Reshaping an antibody interface against the flagellar chaperone FliS

The starting design is an antibody Fv that lies across a mostly helical face of FliS, a flagellar export chaperone from Nocardioidaceae. Every structure and outcome here comes from computation, with no measured affinity behind it.

Target: MNALTAHAAYQSNAVSTASPARLLVMLLERLVLDVERGRGAQQLGDWESAHKHLIHAQDIVLELESSLQVDKMQGGAELAALYAFLRNQLVQANIRRDPQLSTEALGLAQQMCDTWREAAMAAAIQ

Starting design: VH: QVQLQESGPGLVKPSQTLSLTCSFSGFSLSFPFMGVGWIRQPSGKGLEWLAYIRPYDIKRYNPSLKSRLTISKDTSKNQVSLKITSVTAADTAVYFCARSFSFPIDYWGQGTLVTVSS VL: DIQMTQSTSSLSASVGDRVTITCRASQRIFSILAWYQQKPGKAVKLLIYYASILQSGVPSRFSGSGSGTDYTLTISSLQQEDFATYFCQQSSFKTLTFGQGTKLEIK

Structure prediction before any mutation:
């Protein structure tokens, strides 16, 4: 009830009404969408569109990396390594124009998104 | 530094419930990508994942054993427990407690032998 | 459910050899694959995760590669301490499965 009402009041500024876990999930959902669109563009030979989507995906991963406070959380170094690995996969998928590398990156991005989404849903029930 | 230590009964009679406890230090089970779980290894055989638990009581079980397994945590004590009901000789194994982060199992306990014997 | 197959259960090699251990998944696992080393009397040790990332403290002679369904662990110059059993492992979102292991023995 409160979360739904707050979202409605601040739709032009989603940050003001969402929990930190929900904001992270929304960012990861956008990452998944970008990789899907980038791969789709690669499959159509639309290299300009593929580049735009995959660069935006890389920017999202950089935001996740730069906002991570590795010294203030358990497993921060491991998570930073995962983000760096995913970002490199997206770089290679884009440079090589390779939809199979995009498929690998998409699988990893989706697993990360599902993990956070599951945690956010579980926290909301409690 | 991360440490995990298994505690178990050593010997359990067939048809009883096997209870195992993992006590861990050097981290807390509070970050959503972090999980603590159980893997077992019968003598001379491979590794079999049993279950893991993450924050907010998110639980996963090996589907072939799910009806016999219960995993739980006590966050205030940094402990994770596993129960296996209706044990048989096939449950004789070394039981490992382990930490996962996102997916890889980066820290393992030394293991505790449990023998199911009549 | 995803099955992991290590087709070789035992492999003989000499110190200094280049050794390759293979692992095949029953379906695509998106490079979500880890390699572990197990020695008698020692804790199981993570070597490689996400198919190719070397765990901190693991010697650089270990490397991992592969994608899709086919993955390999390579030891570029085998050392005496590398004789052990090696397991691959995948994680889907909900389940974890291990290969059956490859025992690396002195030739």
């Amino acid at each position: 009830m409160n979360a739904l009402t707050a979202h409605a009041a601040y739709q032009s500024n989603a940050v003001s009404t969402a929990s930190p876990a929900r904001l992270l999930v929304m960012l990861l959902e956008r990452l998944v969408l970008d990789v899907e669109r980038g791969r789709g563009a690669q499959q159509l030979g639309d290299w300009e569109s593929a580049h735009k989507h995959l660069i935006h995906a890389q920017d999202i991963v950089l935001e996740l990396e730069s906002s991570l406070q590795v010294d203030k959380m358990q497993g921060g170094a491991e998570l930073a390594a995962l983000y760096a690995f995913l970002r490199n996969q997206l770089v290679q998928a884009n440079i090589r124009r390779d939809p199979q590398l995009s498929t690998e990156a998409l699988g990893l991005a989706q697993q990360m998104c599902d993990t956070w989404r599951e945690a956010a849903m579980a926290a909301a029930i409690q | 530094q991360v440490q995990l230590q298994e505690s178990g009964p050593g010997l359990v009679k067939p048809s009883q419930t096997l209870s195992l406890t993992c006590s861990f230090s050097g981290f807390s089970l509070s970050f959503p990508f972090m999980g603590v779980g159980w893997i077992r290894q019968p003598s001379g055989k491979g590794l079999e994942w049993l279950a893991y638990i993450r924050p907010y009581d998110i639980k996963r079980y090996n589907p072939s054993l799910k009806s016999r397994l219960t995993i739980s945590k006590d966050t205030s004590k940094n402990q994770v427990s596993l129960k296996i009901t209706s044990v048989t000789a096939a449950d004789t194994a070394v039981y490992f407690c382990a930490r996962s982060f996102s997916f890889p199992i980066d820290y393992w306990g030394q293991g505790t032998l449990v023998t199911v014997s009549s | 459910d995803i099955q992991m197959t290590q087709s070789t259960s035992s492999l003989s090699a000499s110190v200094g050899d280049r050794v390759t251990i293979t692992c095949r998944a029953s379906q695509r696992i998106f490079s979500i694959l880890a390699w572990y080393q197990q020695k008698p009397g020692k804790a199981v040790k993570l070597l490689i995760y996400y198919a190719s990332i070397l765990q901190s403290g693991v010697p650089s002679r270990f490397s991992g590669s592969g994608s899709g369904t086919d993955y390999t662990l390579t030891i570029s110059s085998l050392q005496q301490e590398d004789f052990a059993t090696y397991f691959c492992q995948q994680s889907s979102f909900k389940t974890l499965t291990f290969g059956q292991g490859t025992k690396l023995e002195i030739k």

Residues are numbered sequentially along each chain, without an antibody numbering scheme. Binder residues carry a heavy-chain or light-chain label, and all others belong to the target.

In the middle of the site, heavy-chain Phe31, Pro32 and Phe33 cover a hydrophobic patch around the target's Leu79, Met112 and Trp116. Nearby, heavy-chain Arg54 and Arg60 form salt bridges with Glu118, while heavy-chain Tyr56 lies along the end of that helix. CDR-H3 meets Glu78, CDR-L1 follows the stretch from Gln100 to Gln111, and CDR-L2 rests against Leu82 and Phe85. This design is the first running best.

Q: Suppose heavy-chain R60Y + heavy-chain S102P + light-chain Y50R were present. Would the antibody become a poorer binder?

A: Yes, it is predicted to be a poorer one. Heavy-chain Tyr60 offers Glu118 a hydrogen bond in place of a salt bridge, and heavy-chain Arg54 loses its bridge too. Heavy-chain Pro102 settles against Leu82, but light-chain Arg50 gives up Leu82 and Leu108, keeping Phe85. Lost charge pairing and lost hydrophobic cover are both plausible costs.

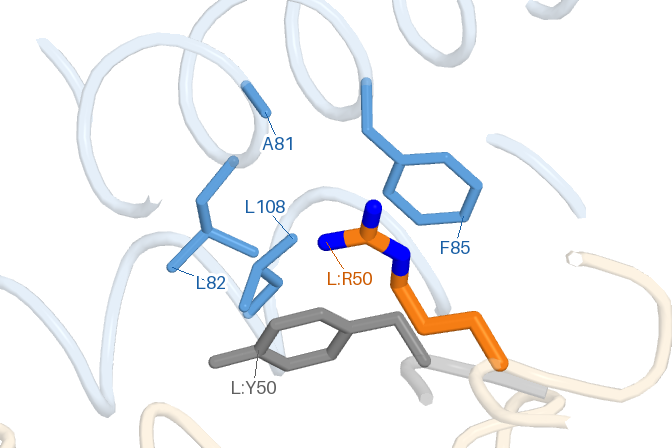
Light-chain Y50R beside the target's Leu82, Phe85 and Leu108, with the old side chain gray, the new one orange and target residues blue. These views use one predicted model apiece and draw its polar contacts as dashes; the discussion ignores those that don't recur across predictions.

Q: Does light-chain S31Y reduce the binder's affinity for FliS?

A: No, it raises the predicted affinity. The serine in CDR-L1 hydrogen-bonds to Glu104. The tyrosine trades that bonding for packing against Phe85, Gln89 and Glu104, plus a hydrogen bond to Gln89. A ring with a polar tip seems well suited to spanning these neighboring helices. This mutant becomes the running best.

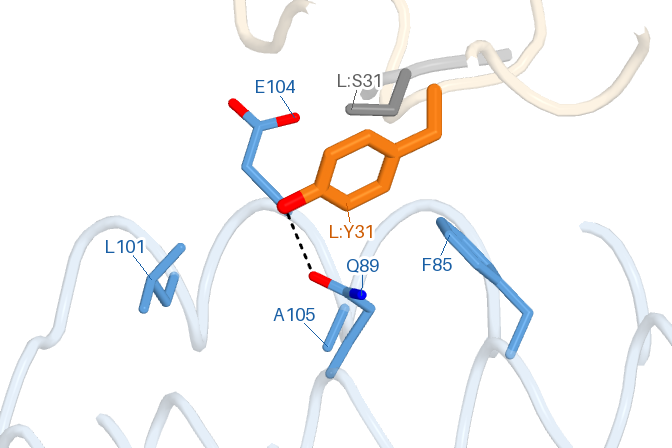
Light-chain S31Y with the target's Phe85, Gln89 and Glu104.

Q: Is light-chain S92Y a help, a hindrance, or neither for binding?

A: A hindrance, by prediction. The serine in CDR-L3 has no lasting contact with the target, and the tyrosine only grazes Gly107 and Gln111. The extra bulk buys little, though the contacts do not explain why it does harm.

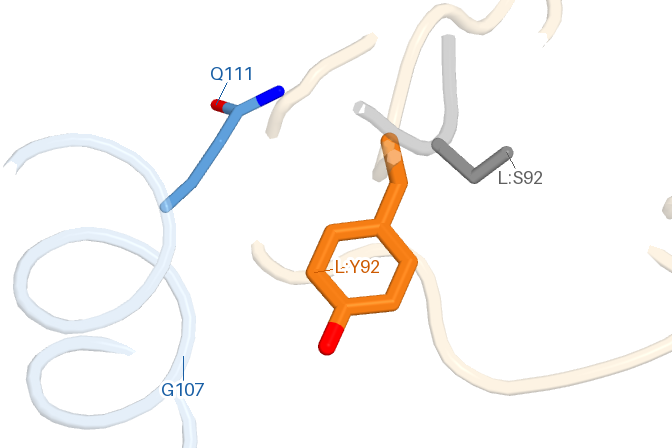
Light-chain S92Y with the target's Gly107 and Gln111.

Q: Suppose the design carried heavy-chain R54K + light-chain F93S. Would it bind more poorly?

A: Yes, poorer binding is expected. Heavy-chain Lys54 loses the arginine's salt bridge to Glu118 and just brushes Thr115. Light-chain Phe93 has only a glancing contact with Gln111 in the running best, and serine makes no steady contact. The missing bridge looks the likelier cost, but neither replacement is tested alone.

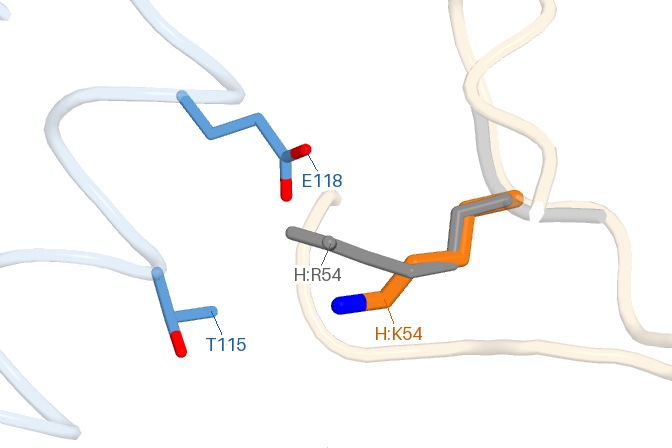
Heavy-chain R54K with the target's Thr115 and Glu118.

Q: Does heavy-chain I58M reduce affinity?

A: Yes, it greatly reduces the computed affinity. The isoleucine in CDR-H2 sits against Glu118 and Ala122, whereas methionine keeps only Glu118. The salt bridge from heavy-chain Arg54 also disappears. A compact, branched side chain may brace this corner better than a long, flexible one.

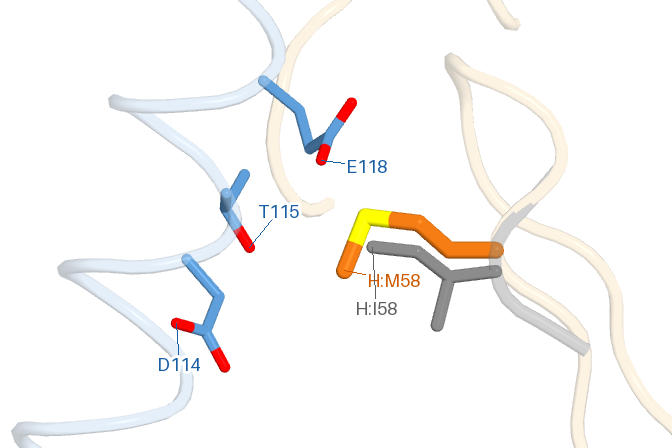
Heavy-chain I58M with the target's Asp114, Thr115 and Glu118, the old binder laid onto the new pose.

Q: What is the verdict on heavy-chain S28T + heavy-chain Y56V + light-chain F30H: help, hindrance, or neither?

A: A large predicted hindrance. In the running best, heavy-chain Tyr56 touches Asn2, Ala122, Ala123 and Gln126, light-chain Phe30 lies on Glu104 and Gly107, and heavy-chain Ser28 skims Gln74. The mutant cannot be placed reliably on FliS, so its contacts are unknown. Changing well-seated rings at both ends of the interface may be too much.

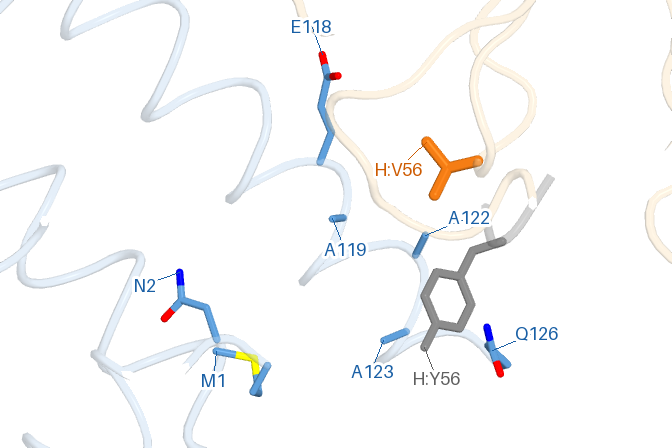
Heavy-chain Y56V with the target's Asn2, Ala122, Ala123 and Gln126.

Q: Suppose light-chain R28Y were present. Would this be a poorer binder?

A: Yes, a far poorer one in the model. The arginine lies along Thr103 and Glu104 and forms a salt bridge with the latter. Tyrosine scarcely reaches Gln100. This acidic edge appears to want a long, positively charged side chain, a role that a neutral ring cannot fill.

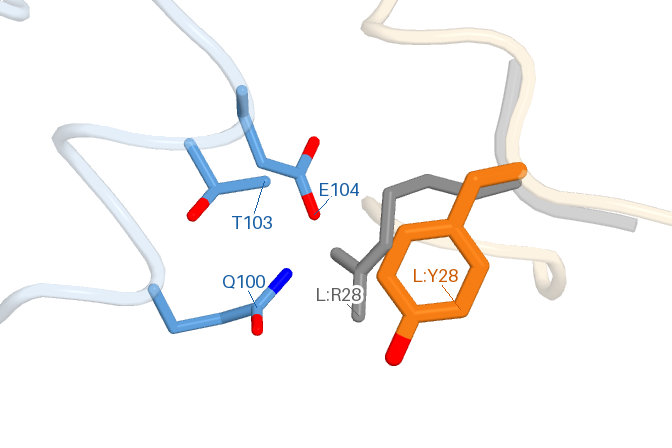
Light-chain R28Y with the target's Gln100, Thr103 and Glu104.

Q: Does heavy-chain P55A + light-chain Y50F lower affinity?

A: Yes, it lowers the predicted affinity. Light-chain Phe50 keeps the tyrosine's contact with Leu82 but loses Leu108. Heavy-chain position 55 makes no steady target contact as either residue, though proline could help hold CDR-H2 in shape. Either replacement might be responsible.

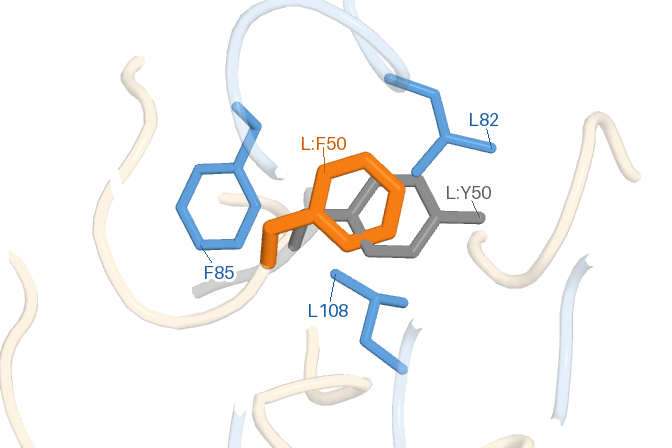
Light-chain Y50F with the target's Leu82, Phe85 and Leu108.

Q: Would heavy-chain M34S + light-chain F30D help binding, hinder it, or do neither?

A: It is predicted to hinder binding severely. Beforehand, heavy-chain Met34 rests on Gln74 and light-chain Phe30 on Glu104 and Gly107. Afterward, no trustworthy bound arrangement emerges. Both replacements remove hydrophobic surface, and an aspartate near Glu104 would probably add repulsion.

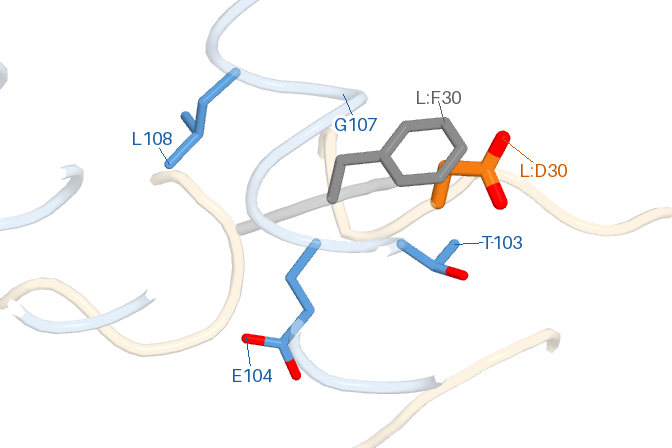
Light-chain F30D with the target's Glu104, Gly107 and Leu108.

Q: Suppose heavy-chain Y56G were the only change. Would binding be poorer?

A: Yes, it is expected to be much poorer. The tyrosine covers Ala122, Ala123 and Gln126 and hydrogen-bonds to the backbone of Asn2. With glycine, the antibody's position on FliS becomes uncertain. The ring probably serves as an anchor on the flat surface left by the small alanines, and glycine may also loosen the loop.

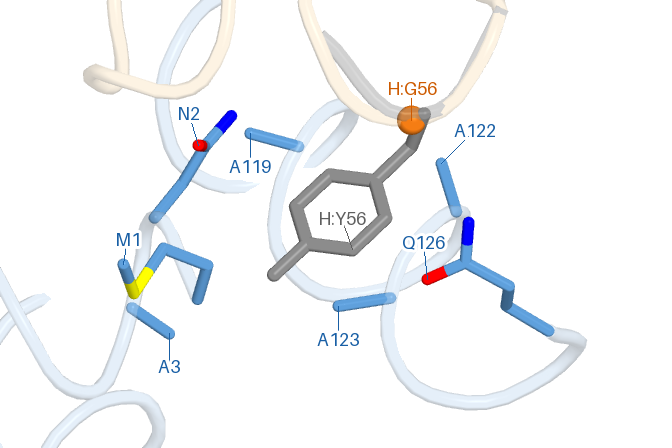
Heavy-chain Y56G with the target's Asn2, Ala122, Ala123 and Gln126, the mutant laid onto the earlier design's pose.

Q: Does heavy-chain F31W + heavy-chain P32L + heavy-chain F101Y reduce affinity?

A: Yes, the modelled affinity falls sharply. In the running best, heavy-chain Phe31 touches Met73 and Trp116, heavy-chain Pro32 touches Trp116 and Ala119, and heavy-chain Phe101 meets Gly75 and Glu78. The mutant yields no dependable complex to inspect. Each replacement adds bulk, so crowding of a snug patch is a reasonable guess.

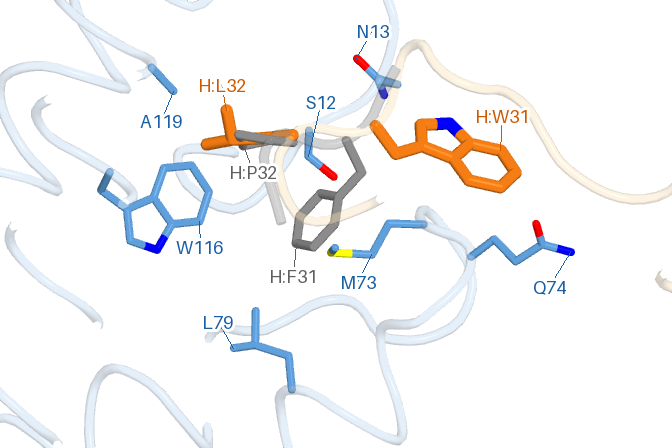
Heavy-chain F31W + heavy-chain P32L with the target's Met73, Leu79, Trp116 and Ala119.

Q: Is heavy-chain F101L + heavy-chain P104R + light-chain F30Y a help, a hindrance, or neither?

A: A help to predicted binding. Heavy-chain Leu101 keeps the contacts with Gly75 and Glu78. Heavy-chain Arg104 reaches Glu78, which the proline does not, bringing positive charge near the acid although no salt bridge is seen. Light-chain Tyr30 holds Glu104 and Gly107 and adds Leu108, which light-chain Tyr50 releases. Heavy-chain Phe31 and Phe33 also extend their packing. The credit belongs to the set, which is carried forward as the running best.

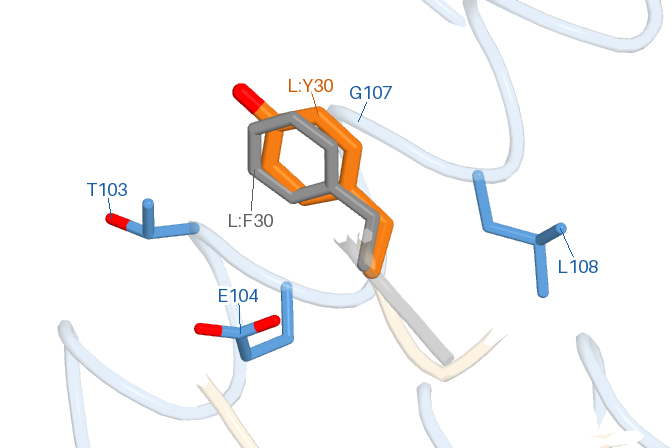
Light-chain F30Y with the target's Glu104, Gly107 and Leu108.

Q: Suppose heavy-chain S102A + light-chain I32L were added. Would the antibody become a poorer binder?

A: No, it is predicted to be a better one. Heavy-chain Ala102 keeps the serine's contact with Glu78 and adds Leu82, plausibly because a methyl group suits a leucine neighbor better than a hydroxyl does. Light-chain Leu32 touches Leu108 and Gln111 just as isoleucine does, so its share is unclear. Both replacements join the running best.

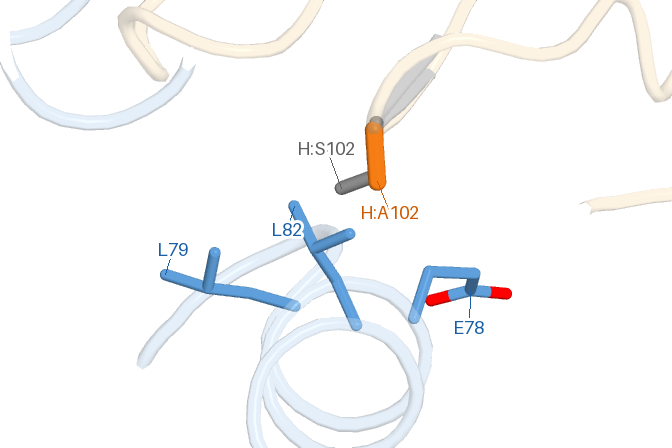
Heavy-chain S102A with the target's Glu78, Leu79 and Leu82.

Q: Does light-chain Y30R reduce affinity for FliS?

A: Yes, it reduces the computed affinity. Arginine stays against Glu104 and Gly107 but loses Leu108, and it forms no salt bridge despite the nearby acid. Contacts elsewhere are both gained and lost. Glycine leaves a shallow spot on the helix, which a flat ring probably covers better than a flexible chain.

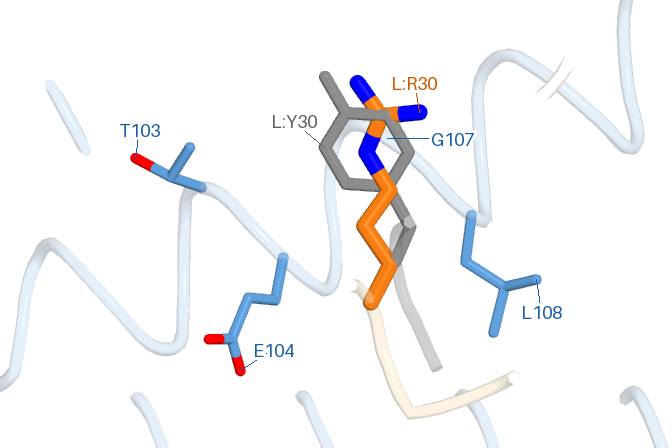
Light-chain Y30R with the target's Glu104, Gly107 and Leu108.

Q: What is the verdict on heavy-chain R54N + light-chain Y30L + light-chain L32Y: help, hindrance, or neither?

A: A major hindrance in the model. Heavy-chain Asn54 hydrogen-bonds to Glu118 but lacks the arginine's salt bridge and its bond to the Thr115 backbone. Light-chain Leu30 keeps only Glu104, and light-chain Tyr32 loses hold of Leu108 and Gln111. Losses at several points along the same helix probably add up.

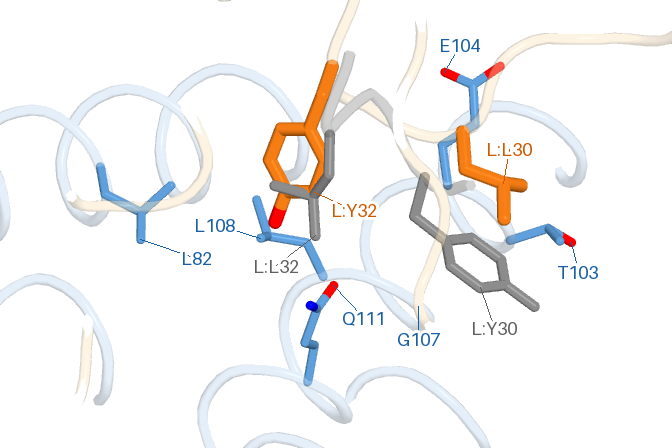
Light-chain Y30L + light-chain L32Y with the target's Glu104, Gly107, Leu108 and Gln111.

Q: Suppose heavy-chain R54K + heavy-chain I58L were present. Would binding be poorer?

A: No, it is predicted to be about as good as before. Heavy-chain Lys54 loses the bond to Thr115 but this time keeps the Glu118 salt bridge, and heavy-chain Leu58 retains Glu118 and Ala122. Set beside the earlier lysine mutant, this suggests that the bridge matters more than which basic residue supplies it. The running best stays unchanged.

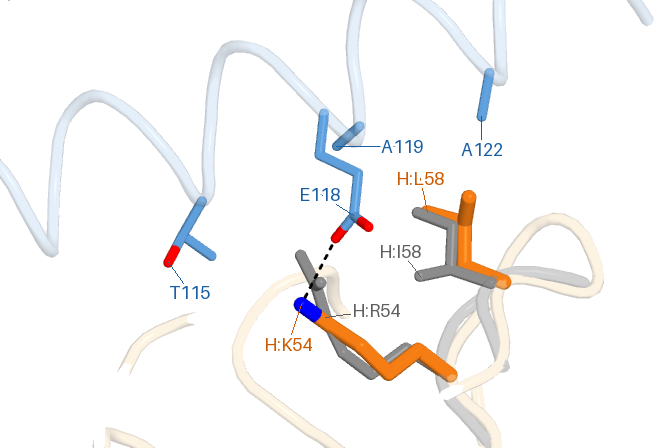
Heavy-chain R54K + heavy-chain I58L with the target's Thr115, Glu118 and Ala122.

Q: Does light-chain R28N + light-chain Y50F + light-chain S52W reduce affinity?

A: Yes, the predicted affinity drops steeply. Light-chain Asn28 only brushes Gln100 and Glu104, giving up the arginine's hydrogen bond and salt bridge. Light-chain Trp52 leans on Phe85, which the serine hardly reaches, while light-chain Phe50 loses that same residue. The result echoes light-chain R28Y, making the missing arginine the leading suspect.

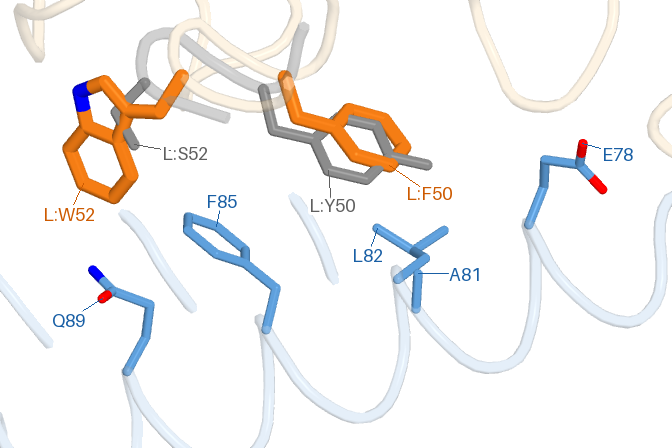
Light-chain Y50F + light-chain S52W with the target's Ala81, Leu82, Phe85 and Gln89.

The best design overall carries heavy-chain F101L + S102A + P104R and light-chain F30Y + S31Y + I32L. It is predicted to bind far better than the start, and its interface is modelled with confidence.

Final design: VH: QVQLQESGPGLVKPSQTLSLTCSFSGFSLSFPFMGVGWIRQPSGKGLEWLAYIRPYDIKRYNPSLKSRLTISKDTSKNQVSLKITSVTAADTAVYFCARSLAFRIDYWGQGTLVTVSS VL: DIQMTQSTSSLSASVGDRVTITCRASQRIYYLLAWYQQKPGKAVKLLIYYASILQSGVPSRFSGSGSGTDYTLTISSLQQEDFATYFCQQSSFKTLTFGQGTKLEIK

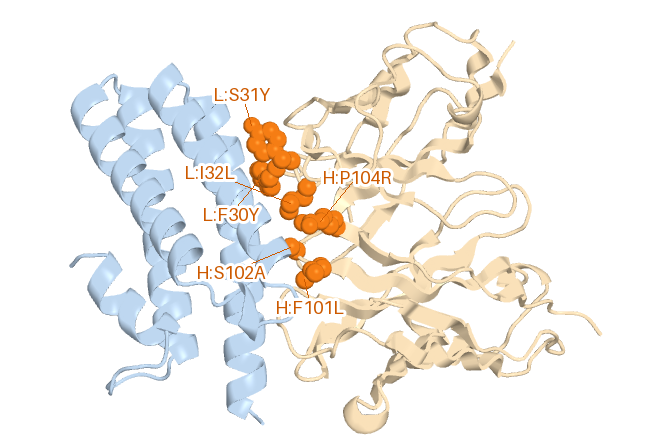
The whole final complex, with the target pale blue, the binder pale orange and side chains that differ from the start as orange spheres.

The predictions favor a hydrophobic center with positive charges facing the acids around it. In the center, heavy-chain Phe31, Pro32 and Phe33 cover the Trp116 patch. At the rim, light-chain Arg28 pairs with Glu104, and basic residues at heavy-chain positions 54 and 60 pair with Glu118. The favored CDR-H3 brings heavy-chain Leu101, Ala102 and Arg104 to the area of Glu78 and Leu82, though none of these is tested alone.

They also favor aromatic rings where the target's helix carries small residues, with heavy-chain Tyr56 over Ala122 and Ala123 and light-chain Tyr30 over Gly107. Light-chain Tyr31 reaches across to Phe85 and Gln89. Branched aliphatic side chains suit heavy-chain position 58 and light-chain position 32.

The clearest things to avoid, by these predictions, are stripping the ring from heavy-chain position 56 or light-chain position 30, removing the charge of light-chain Arg28, and putting methionine at heavy-chain position 58 or tyrosine at light-chain position 92. Combined mutants warn more tentatively against enlarging the residues over Trp116, replacing light-chain Tyr50, placing an acid beside Glu104, and giving up a salt bridge to Glu118.